# Reading mutations in a nanobody against an ABM domain protein

The target is an ABM domain-containing protein from a Pyrinomonadaceae bacterium.

Target sequence: MGVAMLLEWPGETQEQYEQLVKVLSLDDNPPEGGMFHVCGPIPGGWRVLEVWESEEAFWRFFNQRLKPAVQQIGIPDMPDPQLFPVHATCVWLAEWDASRTQVDE

Starting nanobody, numbered sequentially rather than by an antibody scheme: QVQLVQSGGGLVQAGGSLRLSCAASVRLSVFSYMGWYRQAPGKQRELVADIFSLGSTKYADSGKGRFTISRDNAKNTVYLQMNRLKPEDTAVYYCHAQFKRYGEDEAWGQGTQVTVSS

A model of the two together, with the target as the first chain:
Amino acid sequence: MGVAMLLEWPGETQEQYEQLVKVLSLDDNPPEGGMFHVCGPIPGGWRVLEVWESEEAFWRFFNQRLKPAVQQIGIPDMPDPQLFPVHATCVWLAEWDASRTQVDE
Amino acid sequence: QVQLVQSGGGLVQAGGSLRLSCAASVRLSVFSYMGWYRQAPGKQRELVADIFSLGSTKYADSGKGRFTISRDNAKNTVYLQMNRLKPEDTAVYYCHAQFKRYGEDEAWGQGTQVTVSS
């Protein structure tokens, strides 16, 4: 059963997020079972929304990779992820901003 | 320190049933998941079942269809219902819990002997 995950980091900055992505080496070592990732700033912090194939896949990544990486870069608090089961997913691809660019391939 | 206190177990004839219990000294919400492992003499400790924070479960093939993991959050307790027991299920069974937060990794129960006679 797929799961959706919301994580909100009070006080987290874009720089800290980017450091975390580097420590996790996501390009070379993508998370097994991760399906979708979106993130961005919120007032007073940072928000991450993800979809995963299963709870097992998420918690394995959380405990084995995310927690150590967060500890390594010195972020003081580990927020509690909020999970809910996925009933359905749908993606509509649209151009919403002509000034945005996708990664060149 | 978080404690996992196990109860249940014992001797049962093949085909019988047992329910193991594991009571935590804290709310279960501090764990990302809990589960049961077992170790037979001369063998490595192996997974039996996990239960995750939303209640999804995973079972090892050896007990699939015969074993059921469940929990009671109000009692801070996780259970393993074992049906149609076989002599091959004879082992020491351990409760296990994985913490969400830093600095704490996992907790283990004291172990409970299950013996299935043919």

Every structure and outcome here is computed, and none has been measured in a lab.

## 1. G55R

The binder's Gly55, in CDR2, only grazes target Glu55. Could G55R give the binder a tighter hold?

No, the predicted hold is far looser, and the mutant cannot be placed reliably on the target. Arginine might seem a good partner for glutamate, but this loop may need glycine's small size or backbone freedom.

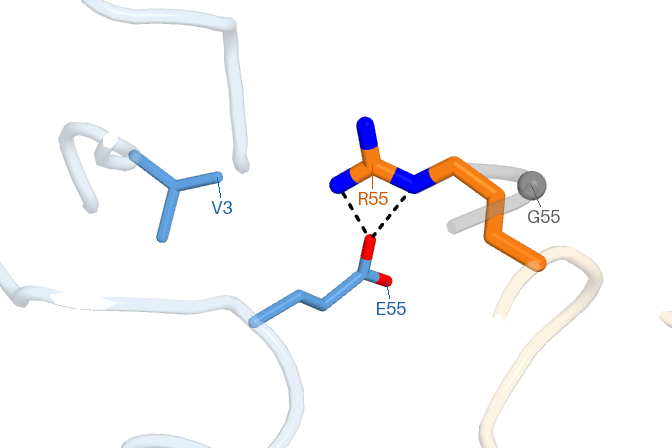
G55R near target Val3 and Glu55, with the old side chain gray, the new one orange and target residues blue. The close-ups each come from a single predicted structure, whose polar contacts are dashed; some don't hold up in repeat predictions, and the text doesn't count them.

## 2. L54V and Y102W

Binder Leu54 lies against target Glu55, Leu83 and Phe84. In CDR3, Tyr102 rests on target Val70, Gln71 and Met78 and hydrogen-bonds to the Ile75 backbone. Suppose L54V and Y102W were introduced: what would happen to binding?

It would probably weaken sharply, with no dependable model of the complex. Valine shortens one contact residue while tryptophan enlarges another and removes its hydroxyl. Either could be responsible.

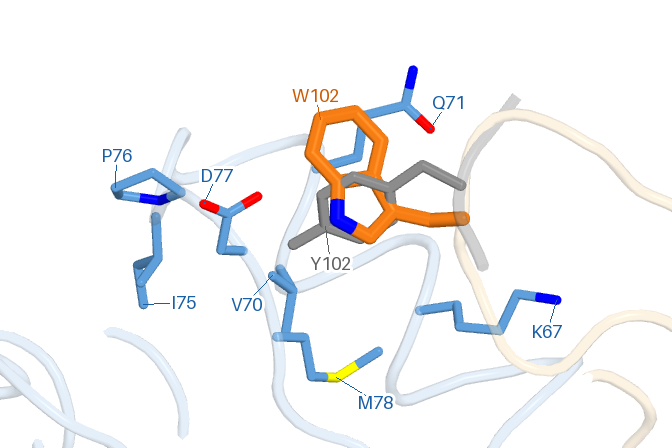
Y102W among target Val70, Gln71, Ile75 and Met78.

## 3. F99P

Binder Phe99, in CDR3, makes a backbone hydrogen bond with target Lys67. Does F99P weaken or strengthen the grip?

It strengthens the predicted grip, and this mutant becomes the parent. Pro99 keeps the same bond, so the contacts do not explain the gain. Proline restricts the backbone and may hold CDR3 in a shape that suits the target.

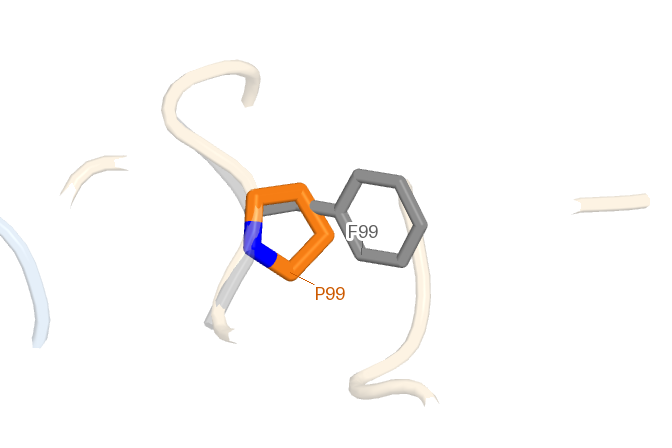
F99P, with no target residue close enough to be drawn.

## 4. S32A and L54A

Binder Ser32, in CDR1, touches target Trp59 and hydrogen-bonds to Asn63, while Leu54 reaches target Leu83 and Phe84. Would a mutant with S32A and L54A outcompete the parent?

No, it is predicted to lose badly. Ala32 still touches Trp59 but gives up the Asn63 bond, and Ala54 keeps only a backbone bond to target Glu55. Binder Gly55 gains a backbone bond to Glu55, but Ser53 loses its side-chain bonds. Both mutations strip away contacts, so the blame cannot be divided.

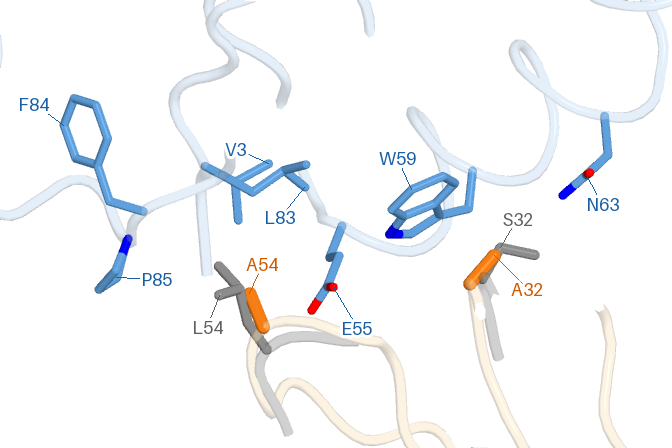
L54A and S32A with target Glu55, Trp59, Asn63, Leu83 and Phe84.

## 5. S53A

Binder Ser53, in CDR2, touches target Trp59 and hydrogen-bonds through its hydroxyl to both Trp59 and Glu55. How does S53A look for binding?

Unremarkable: predicted binding is about the same, and the parent stays. Ala53 retains the Trp59 contact and a backbone bond to Glu55. The hydroxyl seems dispensable, perhaps because its bonds merely replace those it would make with water.

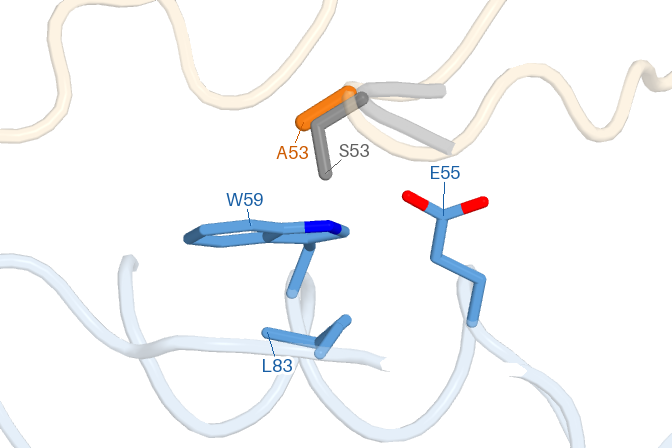
S53A beside target Glu55, Trp59 and Leu83.

## 6. Y33F, L54V and Y102H

Binder Tyr33, in CDR1, brushes target Trp59 and Asn63, and Leu54 meets Leu83 and Phe84. Tyr102 now bonds to the backbones of target Ile75 and Pro76. Which word describes the effect of Y33F, L54V and Y102H together?

Decline, in the prediction. Phe33 brushes only Asn63, Val54 no longer reaches Phe84, and His102 keeps its packing and the Ile75 bond but loses the Pro76 bond. Several small losses may add up. Since this mutant still docks, valine is less likely to be the whole problem in mutant 2.

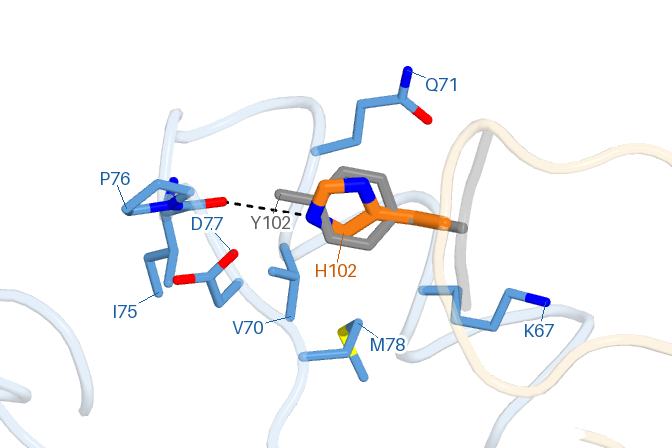
Y102H among target Lys67, Val70, Gln71, Ile75, Pro76 and Met78.

## 7. L54N

Binder Leu54 sits against target Glu55 and the nonpolar Leu83 and Phe84. Could L54N tighten the hold?

No, the computed hold is much looser, and no convincing bound arrangement emerges. Asparagine is close to leucine in size but polar, which suggests that this spot needs a hydrophobic side chain.

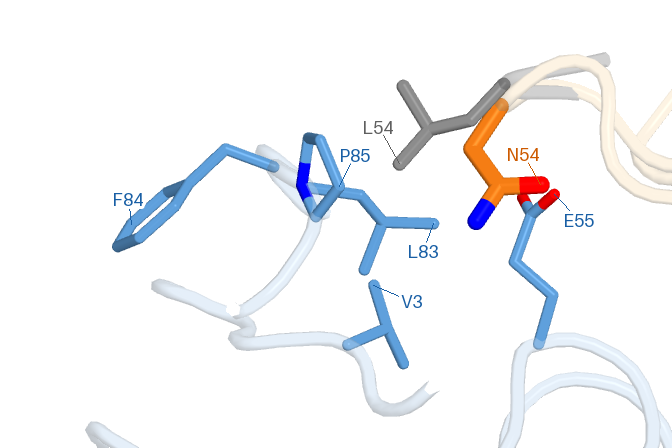
L54N laid onto the parent's pose, near target Glu55, Leu83 and Phe84.

## 8. S53K

Binder Ser53 lies next to target Trp59 and bonds to the acidic Glu55. If S53K were introduced, what would happen to binding?

It would probably weaken. Lys53 keeps the backbone bond and the Trp59 contact but forms no salt bridge, and binder Ser56 loses its backbone bond to Glu55. Alanine is tolerated here, so lysine's length or charge is a likelier cause than the missing hydroxyl.

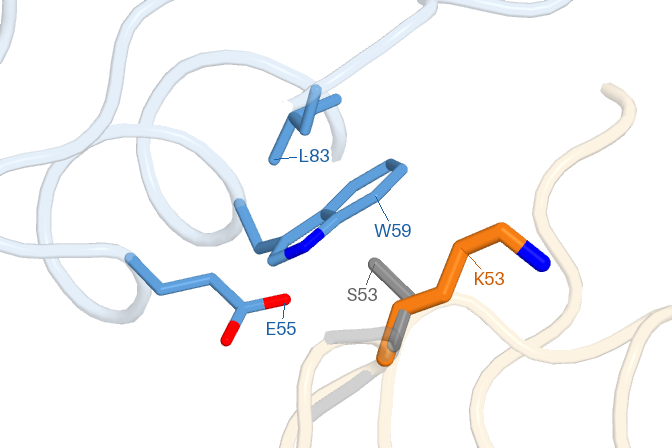
S53K beside target Glu55, Trp59 and Leu83.

## 9. Y33I, K58R and R101Y

Binder Tyr33 lightly touches target Trp59 and Asn63. Lys58 in CDR2 forms a salt bridge with target Glu56, and Arg101 in CDR3 forms one with Asp77. Do Y33I, K58R and R101Y weaken or strengthen the grip?

They weaken it in the model. Ile33 settles against Trp59, and Arg58 keeps the Glu56 bridge but comes near the likewise positive target Arg60. Tyr101 loses the Asp77 bridge and just skims target Lys67. Repulsion may contribute, but no single cause is isolated.

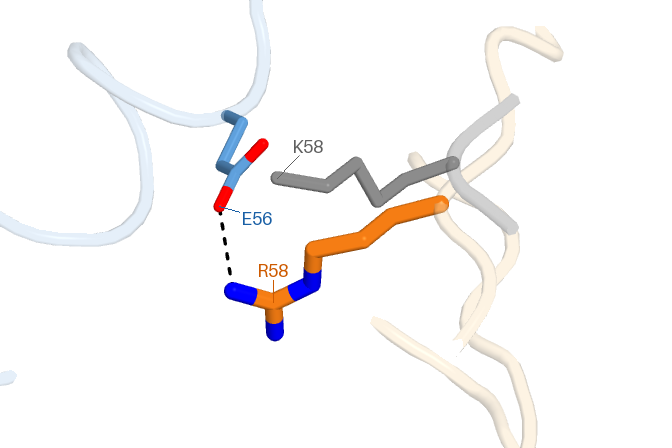
K58R next to target Glu56.

## 10. S56R, K58Y and Y102D

Binder Ser56 hydrogen-bonds to target Glu55, Lys58 pairs with Glu56, and Tyr102 lies across Lys67, Val70, Gln71 and Met78. Would the S56R, K58Y, Y102D mutant outcompete the parent?

No, it is expected to lose heavily, and its position on the target is unresolved. The mutations replace a small bonding residue with a long one, remove a paired charge and put an acid on a partly nonpolar surface. Any of these could be costly.

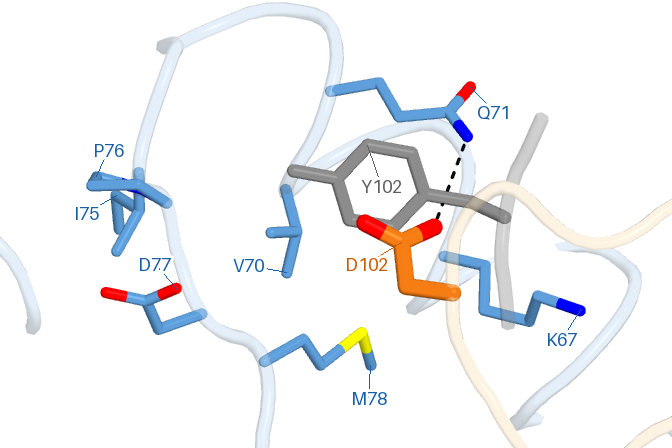
Y102D among target Lys67, Val70, Gln71 and Met78.

## 11. F52M

Binder Phe52, in CDR2, presses against Glu55, Glu56 and Trp59 on a target helix. How does F52M look for binding?

Very poor: predicted binding deteriorates greatly, leaving no trustworthy docking. Methionine is also hydrophobic, so the site probably depends on the shape of a flat, rigid ring beside Trp59.

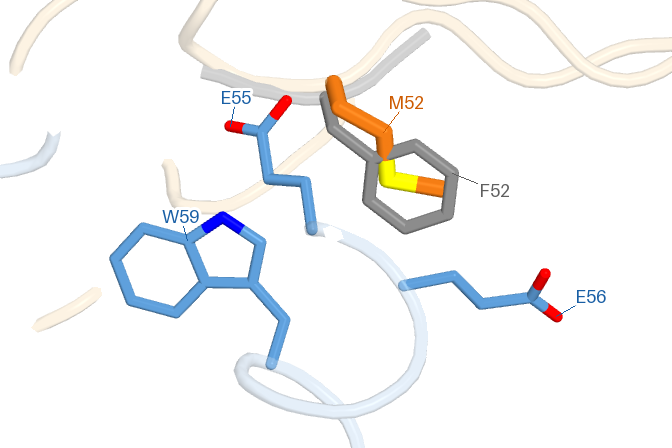
F52M facing target Glu55, Glu56 and Trp59.

## 12. Q98L and Y102F

Binder Gln98, in CDR3, touches target Asn63, and Tyr102 combines broad packing with bonds to the target's Ile75 and Pro76 backbones. What do Q98L and Y102F do to binding?

Decline is the prediction. Leu98 still meets Asn63, but Phe102 loses both bonds and its former packing, resting only on Pro76. The tyrosine hydroxyl may anchor the ring, although Q98L could share the blame.

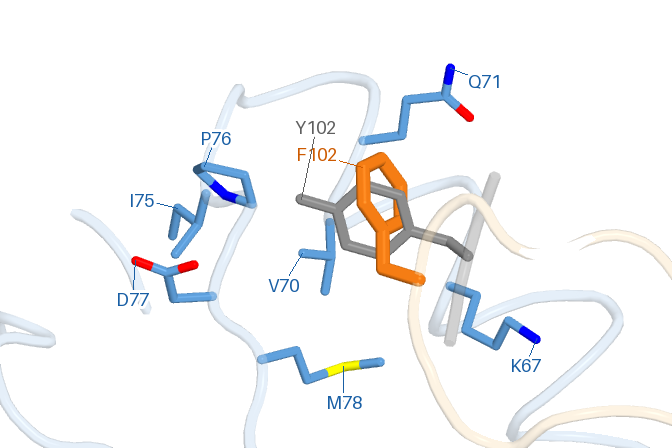
Y102F near target Val70, Gln71, Ile75, Pro76 and Met78.

## 13. S53A and Q98E

Binder Ser53 bonds to target Glu55 and Trp59, and Gln98 lies against Asn63. Could S53A with Q98E give a tighter hold?

Yes, the modelled hold is tighter, and this mutant becomes the parent. Glu98 keeps the Asn63 contact and adds a salt bridge with target Lys67, while Ala53 behaves as before. Because S53A alone changes little, the new charge pair is the likely source of the gain.

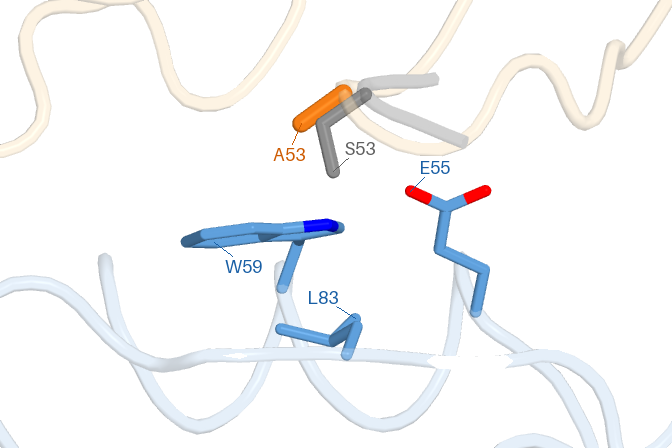
S53A with target Glu55, Trp59 and Leu83.

## 14. Y33S and P99F

Binder Tyr33 now grazes target Arg60 and Asn63, and Pro99 has its backbone bond to Lys67. Suppose Y33S and P99F were introduced: how would binding respond?

It would probably weaken a great deal. Ser33 makes no lasting target contact, while Phe99 keeps the Lys67 bond. Binder Lys100 loses its salt bridge with target Asp80, and Tyr102 its bond to Pro76. This fits the idea that proline organizes CDR3, though losing the Tyr33 ring may also matter.

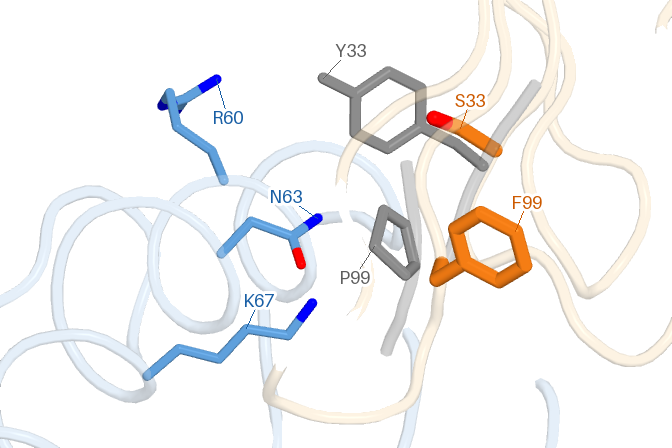
P99F and Y33S with target Arg60, Asn63 and Lys67.

## 15. R101D

Binder Arg101 forms a salt bridge with target Asp77. Does reversing its charge with R101D weaken or strengthen the grip?

Neither: the predicted grip is essentially unchanged, and the parent stays. Asp101 loses the bridge and only brushes target Lys67. The pair seems to be worth little, as is common for salt bridges exposed to water.

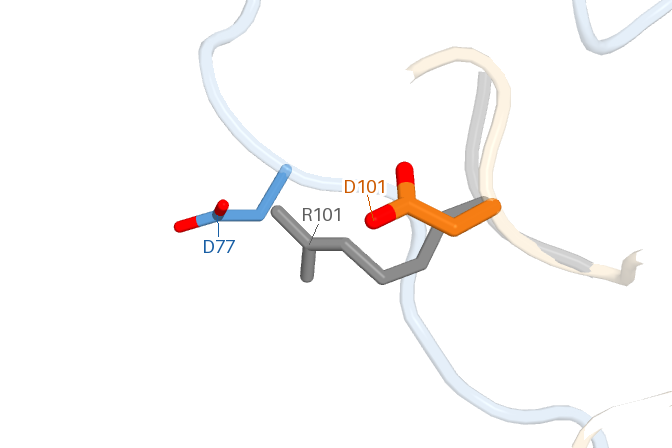
R101D near target Asp77.

## 16. L54F, R101D and D105P

Binder Leu54 touches target Glu55, Leu83, Phe84 and Pro85, and Arg101 pairs with Asp77. Asp105, in CDR3, has no persistent target contact. Would the L54F, R101D, D105P mutant outcompete the parent?

Yes, it is predicted to, and it becomes the parent. Phe54 keeps Glu55 and Leu83 and trades Phe84 and Pro85 for target Trp59 and Gln82. Asp101 makes only glancing contacts, Pro105 makes no steady ones, and binder Lys100 now reaches target Phe62.

R101D alone is neutral, which points to the other mutations. A larger hydrophobic surface at 54 and a stiffer CDR3 are both plausible reasons, but neither is tested separately.

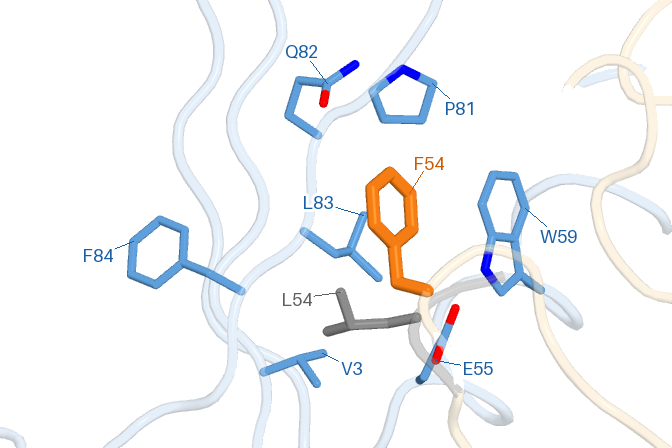
L54F among target Glu55, Trp59, Gln82, Leu83 and Phe84.

## 17. D101I

Binder Asp101 only skims target Lys67 and Met78. How does D101I look for binding?

Very poor, with a large predicted loss. Ile101 still brushes Lys67, but elsewhere binder Phe54 shifts from target Trp59 toward Phe84, and Tyr102 leaves Met78. Local contacts explain little. Since arginine and aspartate both serve here, a branched, nonpolar residue may sit badly in water or distort the loop.

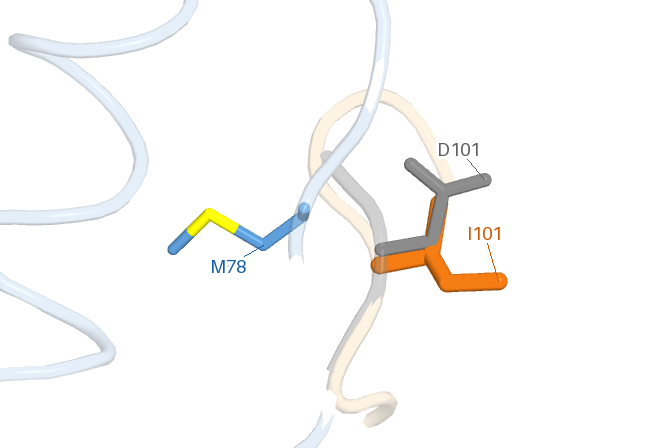
D101I near target Met78.

## 18. K100L and D101Y

Binder Lys100 lies along target Trp59 and Phe62 and forms a salt bridge with Asp80, while Asp101 grazes Lys67 and Met78. Which word sums up K100L with D101Y?

Decline, and a steep one in the prediction. Leu100 keeps the aromatic contacts but cannot form the salt bridge. Tyr101 touches and hydrogen-bonds to Asp80, apparently without making up the loss. Losing either charged residue could be to blame.

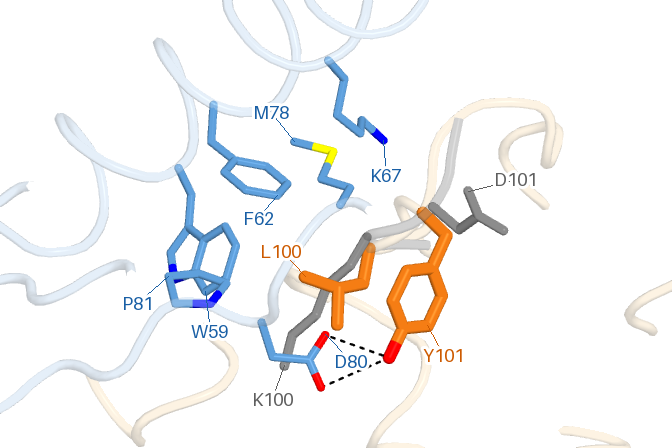
K100L and D101Y with target Trp59, Phe62, Lys67, Met78 and Asp80.

## What this target wants from a binder

The best design is mutant 16, which carries S53A, L54F, Q98E, F99P, R101D and D105P. It is predicted to bind far better than the starting nanobody, though its modelled interface is only moderately confident.

Final sequence: QVQLVQSGGGLVQAGGSLRLSCAASVRLSVFSYMGWYRQAPGKQRELVADIFAFGSTKYADSGKGRFTISRDNAKNTVYLQMNRLKPEDTAVYYCHAEPKDYGEPEAWGQGTQVTVSS

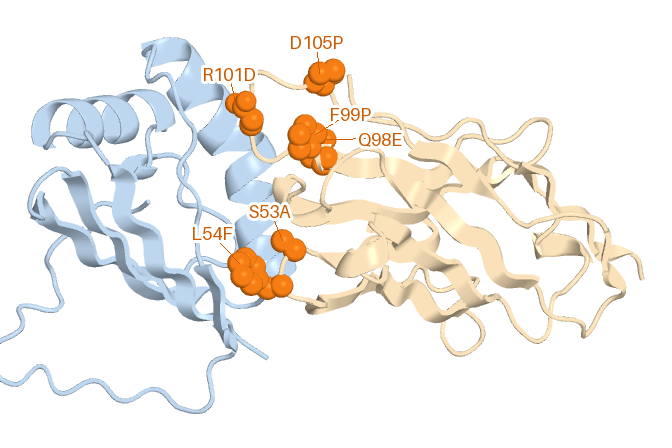
The final complex, with the target pale blue, the binder pale orange and side chains that differ from the start as orange spheres.

Around target Glu55, Glu56 and Trp59, the predictions favor an aromatic ring at binder position 52, a small residue at 53, a large hydrophobic one at 54 and glycine at 55. The best design also keeps binder Ser32 bonded to target Asn63, Ser56 to Glu55 and Lys58 to Glu56, although these are only ever changed alongside other residues.

In CDR3, they favor glutamate at 98 to pair with target Lys67, proline at 99 and a charged residue of either sign at 101. With less direct evidence, they favor lysine at 100, spanning the target's aromatic rings and Asp80, and tyrosine at 102, whose ring packs while its hydroxyl reaches the target backbone.

The predictions argue against long basic side chains at binder positions 53 and 55, even with target Glu55 nearby. They also disfavor methionine at 52, asparagine at 54 and isoleucine at 101. Every mutant that shrinks Leu54 or replaces Tyr33 or Tyr102 is predicted to bind less well.